The target was a bacterial phage-related protein.

Target sequence: MTWNIEFYNDSVEEAILEMPPKIQARMLRLLELIEEHGANLGPPHTESMGDGLFEIRAKAKEGIGRSLYCYMKGRHIIVLLAFVKKSSKTPRSELELARKRKSEVENEHSKPKK

Starting nanobody, numbered sequentially along the chain: EVQLVESGGGLVKPGGSLRLSCAASGFTFSDYHMAWFRQAPGKEREFVSAIYSDGNISYADSVKGRFTISRDNAKNSLYLQMNSLRAEDTAVYYCAATPGSGYILFMQYWGQGTLVTVSS

This is the structural model for those sequences.
Amino acid sequence: MTWNIEFYNDSVEEAILEMPPKIQARMLRLLELIEEHGANLGPPHTESMGDGLFEIRAKAKEGIGRSLYCYMKGRHIIVLLAFVKKSSKTPRSELELARKRKSEVENEHSKPKK
Amino acid sequence: EVQLVESGGGLVKPGGSLRLSCAASGFTFSDYHMAWFRQAPGKEREFVSAIYSDGNISYADSVKGRFTISRDNAKNSLYLQMNSLRAEDTAVYYCAATPGSGYILFMQYWGQGTLVTVSS
């Protein structure tokens, strides 16, 4: 039983592709686990950010890779935003952008998707 | 049946150049995203470069300006031109493919790899 992982747009995927190698490998491993199990992995790997928004944390020497995602009907997981920060906290601007994108995809969920 | 066959690997001196090819069959080549990944002994497989079905291109920072990805849809072939090679580029290089509805991060098909050794 698998979940479908989608990216909000090409830029989100590219942000992950361009992460430092150890962060990228960790991020991909965590995404594979989420795809396979469909459940929240829990701290320290994932964290609920409230209102159906979740964060993957891929920590390595190079920094912390973060992906913000949400669940959608039909076993879909949408990765809304991805970035690398050294801070332990996700910046407010990134959270706001992710929540905006979440609302956009939820509003378009009932429409034919590209 | 999908097949990806890499060629062009070998031994090359630092500063040298090498061109990798990947012959693809078993799918509509122009509809697929194509990529190169590499894996050095004892290390994680790492993204090198991708060319999307729409022609968009992405490179890992470590290879930007030195490597050039290209595709020839008429020949069902993917290429990687590698210039200014360094010892750190020593790895097995893999061709990978996934449908245009899929993602580079989740490549569906993988070749067997071709070895590139950069050594004096």
């Amino acid at each position: 039983m698998t979940w479908n992982i989608e990216f909000y747009n090409d830029s989100v995927e590219e942000a992950i592709l361009e992460m430092p190698p150890k962060i990228q490998a960790r991020m991909l491993r965590l995404l594979e686990l989420i795809e396979e199990h469909g459940a929240n992995l829990g701290p320290p790997h994932t964290e609920s950010m409230g209102d159906g928004l979740f964060e993957i944390r891929a920590k390595a020497k190079e920094g912390i890779g973060r992906s913000l995602y949400c669940y959608m009907k039909g076993r879909h997981i949408i990765v809304l935003l991805a970035f690398v920060k050294k801070s332990s906290k996700t910046p407010r601007s990134e959270l706001e952008l992710a929540r905006k994108r979440k609302s956009e995809v939820e509003n378009e969920h009932s429409k034919p998707k590209k | 049946e999908v097949q990806l066959v890499e060629s062009g690997g070998g031994l090359v001196k630092p500063g040298g150049s090498l061109r990798l090819s990947c012959a693809a069959s078993g799918f509509t080549f122009s509809d697929y995203h194509m990529a190169w990944f590499r894996q050095a002994p004892g290390k994680e497989r790492e993204f090198v470069s991708a060319i999307y079905s729409d022609g968009n291109i992405s490179y890992a920072d470590s290879v930007k300006g030195r490597f050039t990805i290209s595709r020839d849809n008429a020949k069902n072939s993917l290429y990687l031109q590698m210039n200014s090679l360094r010892a750190e580029d020593t790895a097995v290089y893999y061709c990978a493919a996934t449908p245009g509805s899929g993602y580079i991060l989740f490549m569906q098909y993988w070749g067997q790899g071709t070895l590139v050794t950069v050594s004096s």

Every structure and binding outcome described here was predicted by computation, and none was measured.

## Variant 1: N56R

N56, in CDR2 of the binder, formed a hydrogen bond with target E14. With arginine there, the nanobody was predicted to bind better. R56 lay against target D10 and made salt bridges with both D10 and E14, suggesting that a positive charge suited this acidic helix. The variant became the working design.

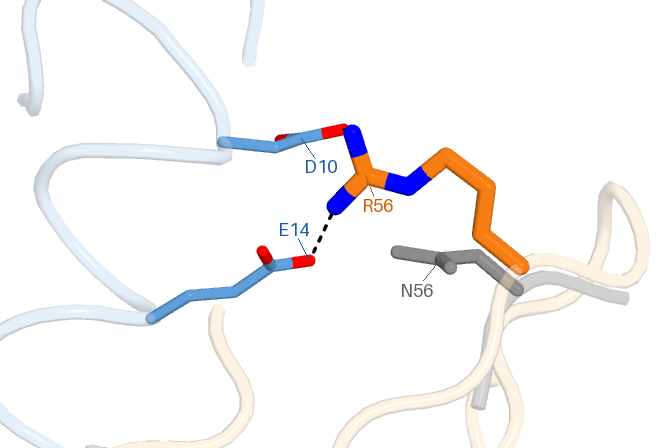
N56R beside target D10 and E14, with the old side chain in gray, the new one in orange and target residues in blue. These views use one predicted model apiece and draw its polar contacts as dashes; the discussion ignores those that don't recur across predictions.

## Variant 2: S58N

Asparagine replaced CDR2 residue S58, a hydrogen-bond partner of target E18. The mutation was predicted to be tolerated, without benefit, and was not kept. N58 rested against target E14 instead, apparently trading one modest contact for another.

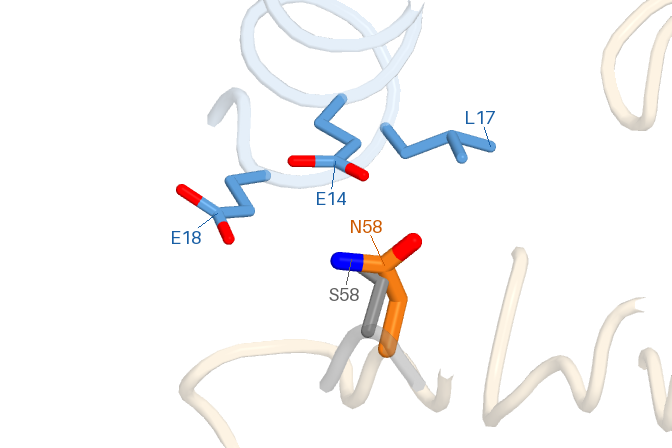
S58N with target E14, L17 and E18.

## Variant 3: S101E

S101, in CDR3, had no persistent contact with the target. The glutamate variant came out behind in the prediction. E101 found no partner either, so direct contacts did not explain the loss, although added negative charge may have been unfavorable near an acidic surface.

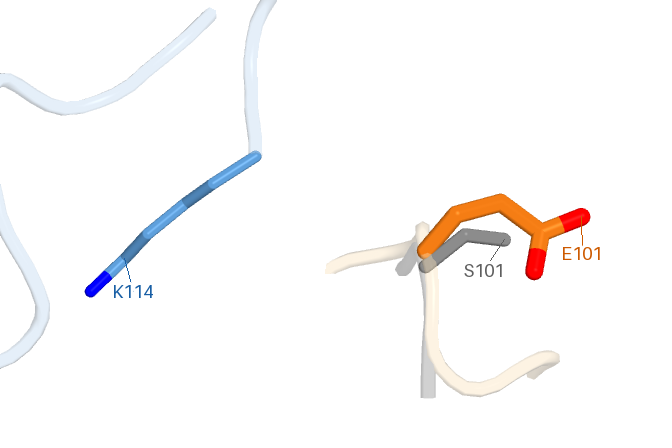
S101E with target K114.

## Variant 4: Y59W

Y59, in CDR2, only grazed target E18. Exchanging it for tryptophan left the score essentially unchanged, and tyrosine was retained. W59 remained just as peripheral, and a salt bridge between binder K64 and target E18 disappeared at no evident net cost.

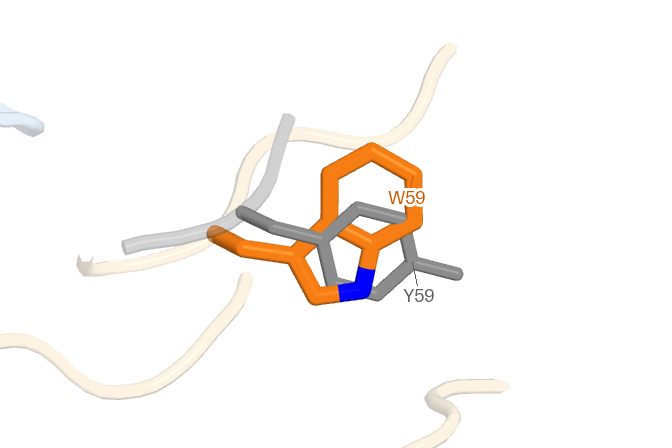
Y59W, with no target residue near enough to be drawn.

## Variant 5: Y103G

The CDR3 residue Y103 lay against target E6, F7 and E13 and hydrogen-bonded to the backbone of F7. The glycine variant was predicted to bind far worse. It could not be placed reliably on the target, plausibly because the missing ring had anchored the loop across a target strand and helix.

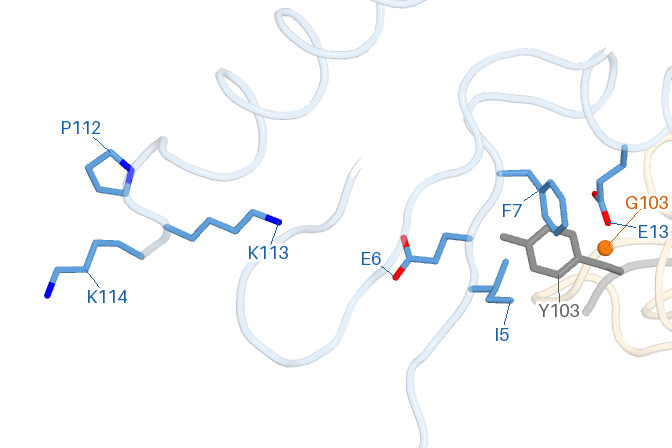
Y103G amid target residues including I5, E6, F7 and E13.

## Variant 6: Y103V

Valine was next substituted for Y103, the binder's contact with target E6, F7 and E13. This mutation was predicted to be severely damaging. No dependable binding geometry emerged, suggesting that a small hydrophobic group could not stand in for tyrosine.

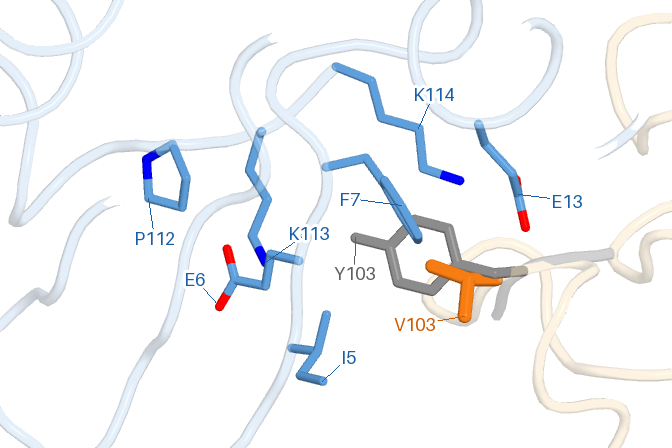
Y103V near the target strand I5, E6 and F7 and helix residue E13.

## Variant 7: Y103I

Isoleucine took the place of the same tyrosine, whose contacts included the hydrogen bond to the target F7 backbone. By the score, the variant was far inferior to the working design. Its position on the target was uncertain, and a branched aliphatic chain probably lacked the reach and flat shape of the ring.

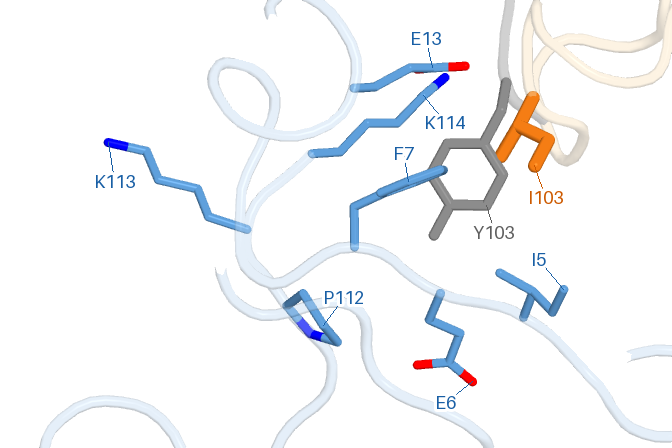
Y103I, with target I5, E6, F7 and E13 among its neighbors.

## Variant 8: S101Y

Tyrosine was introduced at binder S101, which had no lasting target partner. The variant came out level in the prediction and was set aside. Y101 did not engage the target either, so the position seemed to accept bulk without profiting from it.

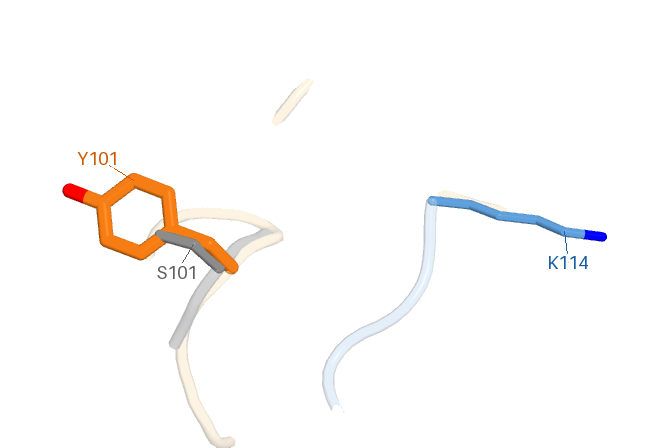
S101Y with target K114.

## Variant 9: Y52R

Y52, in CDR2, was hydrogen-bonded to target E13. Mutation to arginine was predicted to be advantageous. R52 formed a salt bridge with E13, while binder R56 lost its bridge to target E14 and binder I104 its packing against E13. The new charge pair presumably outweighed these losses, and the working design became Y52R/N56R.

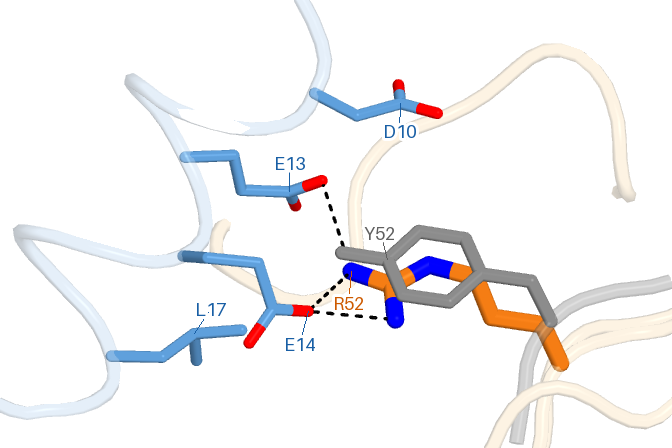
Y52R with target D10, E13, E14 and L17.

## Variant 10: F106I

In the working design, F106 of CDR3 nestled against target I5, F7 and L31. Isoleucine at this position was predicted to destabilize the complex. I106 merely brushed target F7 and E35, binder E46 lost contact with target P21, and binder Y103 lost its hydrogen bond. The smaller side chain probably could not cover this hydrophobic patch.

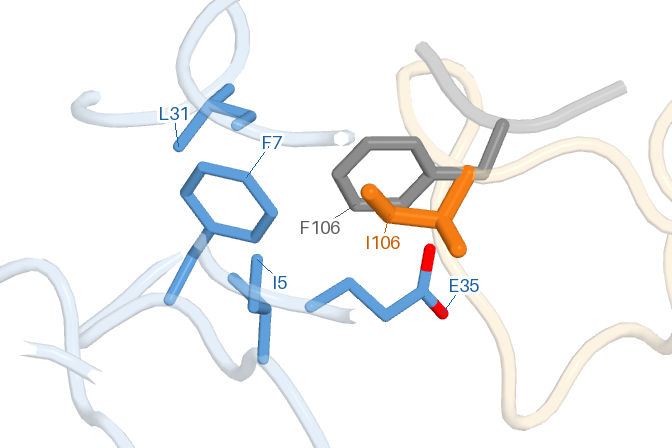
F106I with target I5, F7, L31 and E35.

## Variant 11: Y103R

Binder Y103, still touching target E6, F7 and E13 and bonded to the F7 backbone, was changed to arginine. The variant came out far behind in the prediction. R103 contacted target I5 and F7, hydrogen-bonded to the I5 backbone and formed a salt bridge with E35. These interactions apparently could not replace the fit of the aromatic ring.

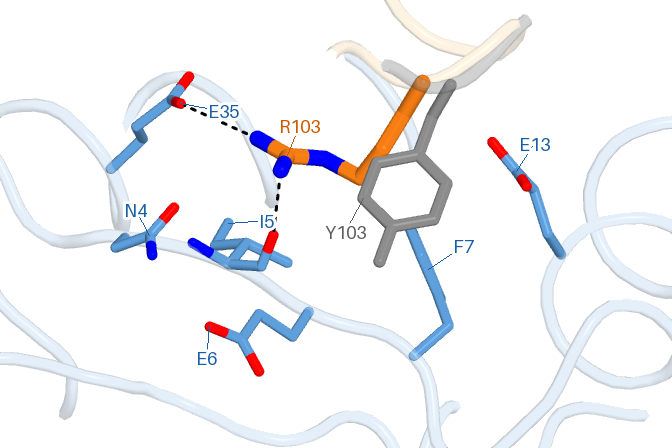
Y103R with target N4, I5, E6, F7, E13 and E35.

## Variant 12: R52K

Lysine replaced binder R52, the salt-bridge partner of target E13. The variant was predicted to bind about as well as the working design, which kept arginine. K52 paired with both target D10 and E13, suggesting that positive charge mattered more than the group that carried it.

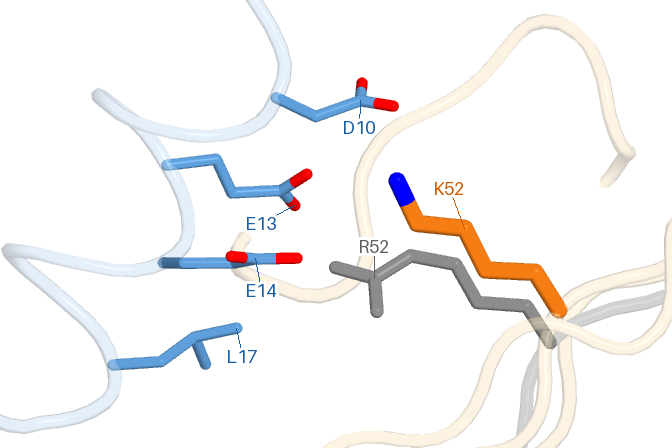
R52K with target D10, E13, E14 and L17.

## Variant 13: R52G

Glycine removed the binder R52 side chain that had paired with target E13. The result was inferior by the score. G52 made no sustained contact with the target, consistent with the value of a long, positively charged residue at this position.

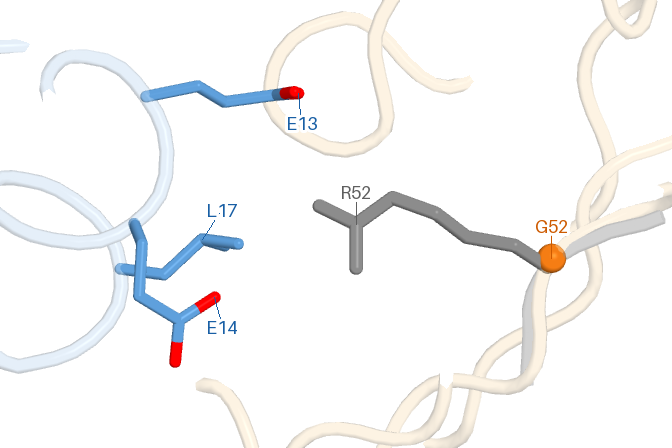
R52G with target E13, E14 and L17.

## Variant 14: L105M

L105, in CDR3, sat among target F7, E13, I16, L17 and L28, with its backbone hydrogen-bonded to E13. The methionine variant was predicted to bind worse. M105 kept these contacts and also reached target L31, and binder R56 regained its bridge to target E14. However, binder E46 parted from target P21 and binder Y103 lost its hydrogen bond, so the longer, more flexible chain may have disturbed the surrounding fit.

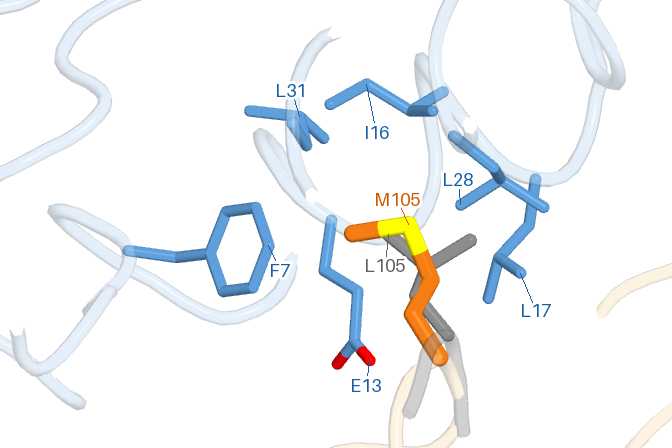
L105M with target F7, E13, I16, L17, L28 and L31.

## Variant 15: Y103V

Valine was tested again at binder Y103, now in the Y52R/N56R background, where the ring still met target E6, F7 and E13. The mutation was predicted to destabilize the complex greatly. As before, no reliable placement was obtained, implying that the added charge in CDR2 could not compensate for the tyrosine.

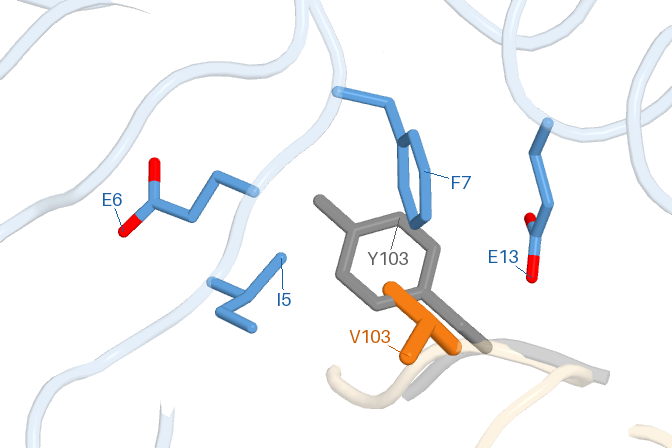
Y103V with target I5, E6, F7 and E13.

## Variant 16: L105R

Arginine was substituted for binder L105, which occupied the pocket lined by target F7, I16, L17 and L28. The change was predicted to be highly damaging. The bound arrangement was too uncertain to assign contacts, but burying a long, charged side chain among nonpolar residues was a likely cause.

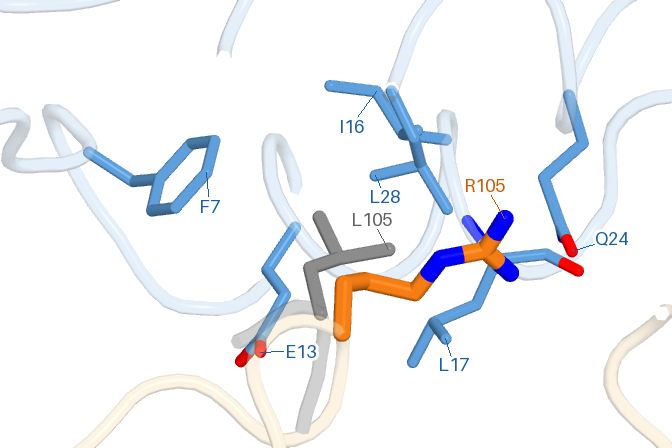
L105R superimposed on the earlier design's pose, with target F7, E13, I16, L17, Q24 and L28.

## Variant 17: L105F

Phenylalanine replaced binder L105 in the same largely hydrophobic pocket. This variant was predicted to bind much worse. F105 retained the leucine's contacts, but the nanobody shifted, separating its E44, E46 and F106 from target A25, P21 and F7, respectively, and bringing its D54 near the like-charged target D10. Binder R56 recovered its bridge to target E14, and binder I104 its packing against target E13. The ring was probably too bulky to fit without displacing the rest of the interface.

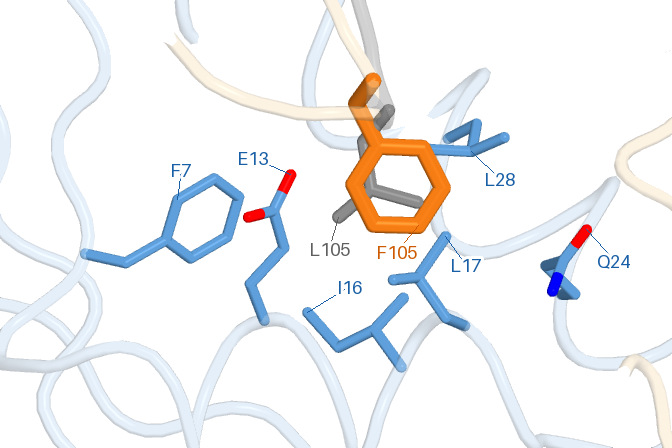
L105F with target F7, E13, I16, L17, Q24 and L28.

## Variant 18: S58V

Binder S58, by now hydrogen-bonded to target E14, was mutated to valine. The variant came out ahead in the prediction, and the mutation was kept. V58 pressed against target E14 and L17. Because asparagine had earlier touched E14 without benefit, the nonpolar contact with L17 was the likelier source of the gain.

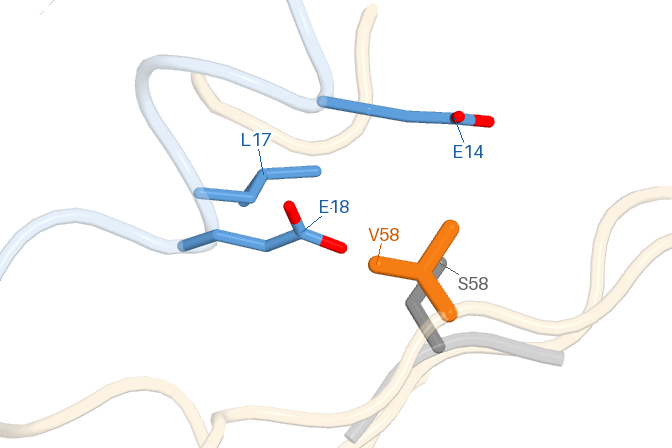
S58V with target E14, L17 and E18.

## Final design and target preferences

The best design overall, Y52R/N56R/S58V, was predicted to bind far better than the starting nanobody, and its interface was modelled with confidence.

Final sequence: EVQLVESGGGLVKPGGSLRLSCAASGFTFSDYHMAWFRQAPGKEREFVSAIRSDGRIVYADSVKGRFTISRDNAKNSLYLQMNSLRAEDTAVYYCAATPGSGYILFMQYWGQGTLVTVSS

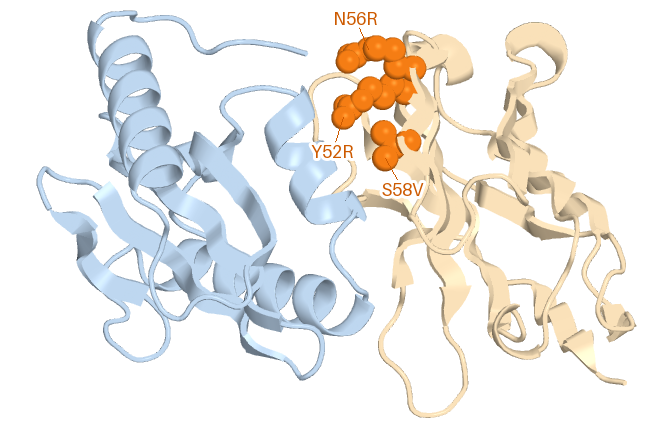
The whole final complex, with the target in pale blue, the binder in pale orange and the side chains of Y52R/N56R/S58V as orange spheres.

The predictions favored a closely fitted hydrophobic core in CDR3: tyrosine at 103 against target E6, F7 and E13, leucine at 105 among target F7, I16, L17 and L28, and phenylalanine at 106 over target I5 and F7. The backbones of binder I104 and L105 added hydrogen bonds to target E13.

In CDR2, they favored positive charge facing target D10, E13 and E14, supplied by arginine or lysine at 52 and arginine at 56, together with a small nonpolar valine at 58 beside target L17. Framework residues E44, E46, F47 and K64 completed the interface at target A25, P21, L17 and E18, respectively.

Larger aromatic residues at binder positions 59 and 101 brought no predicted gain. The changes most disfavored were replacing Y103 and putting charge or a bulky ring at 105, while methionine at 105, isoleucine at 106, glycine at 52 and glutamate at 101 carried smaller but clear predicted costs.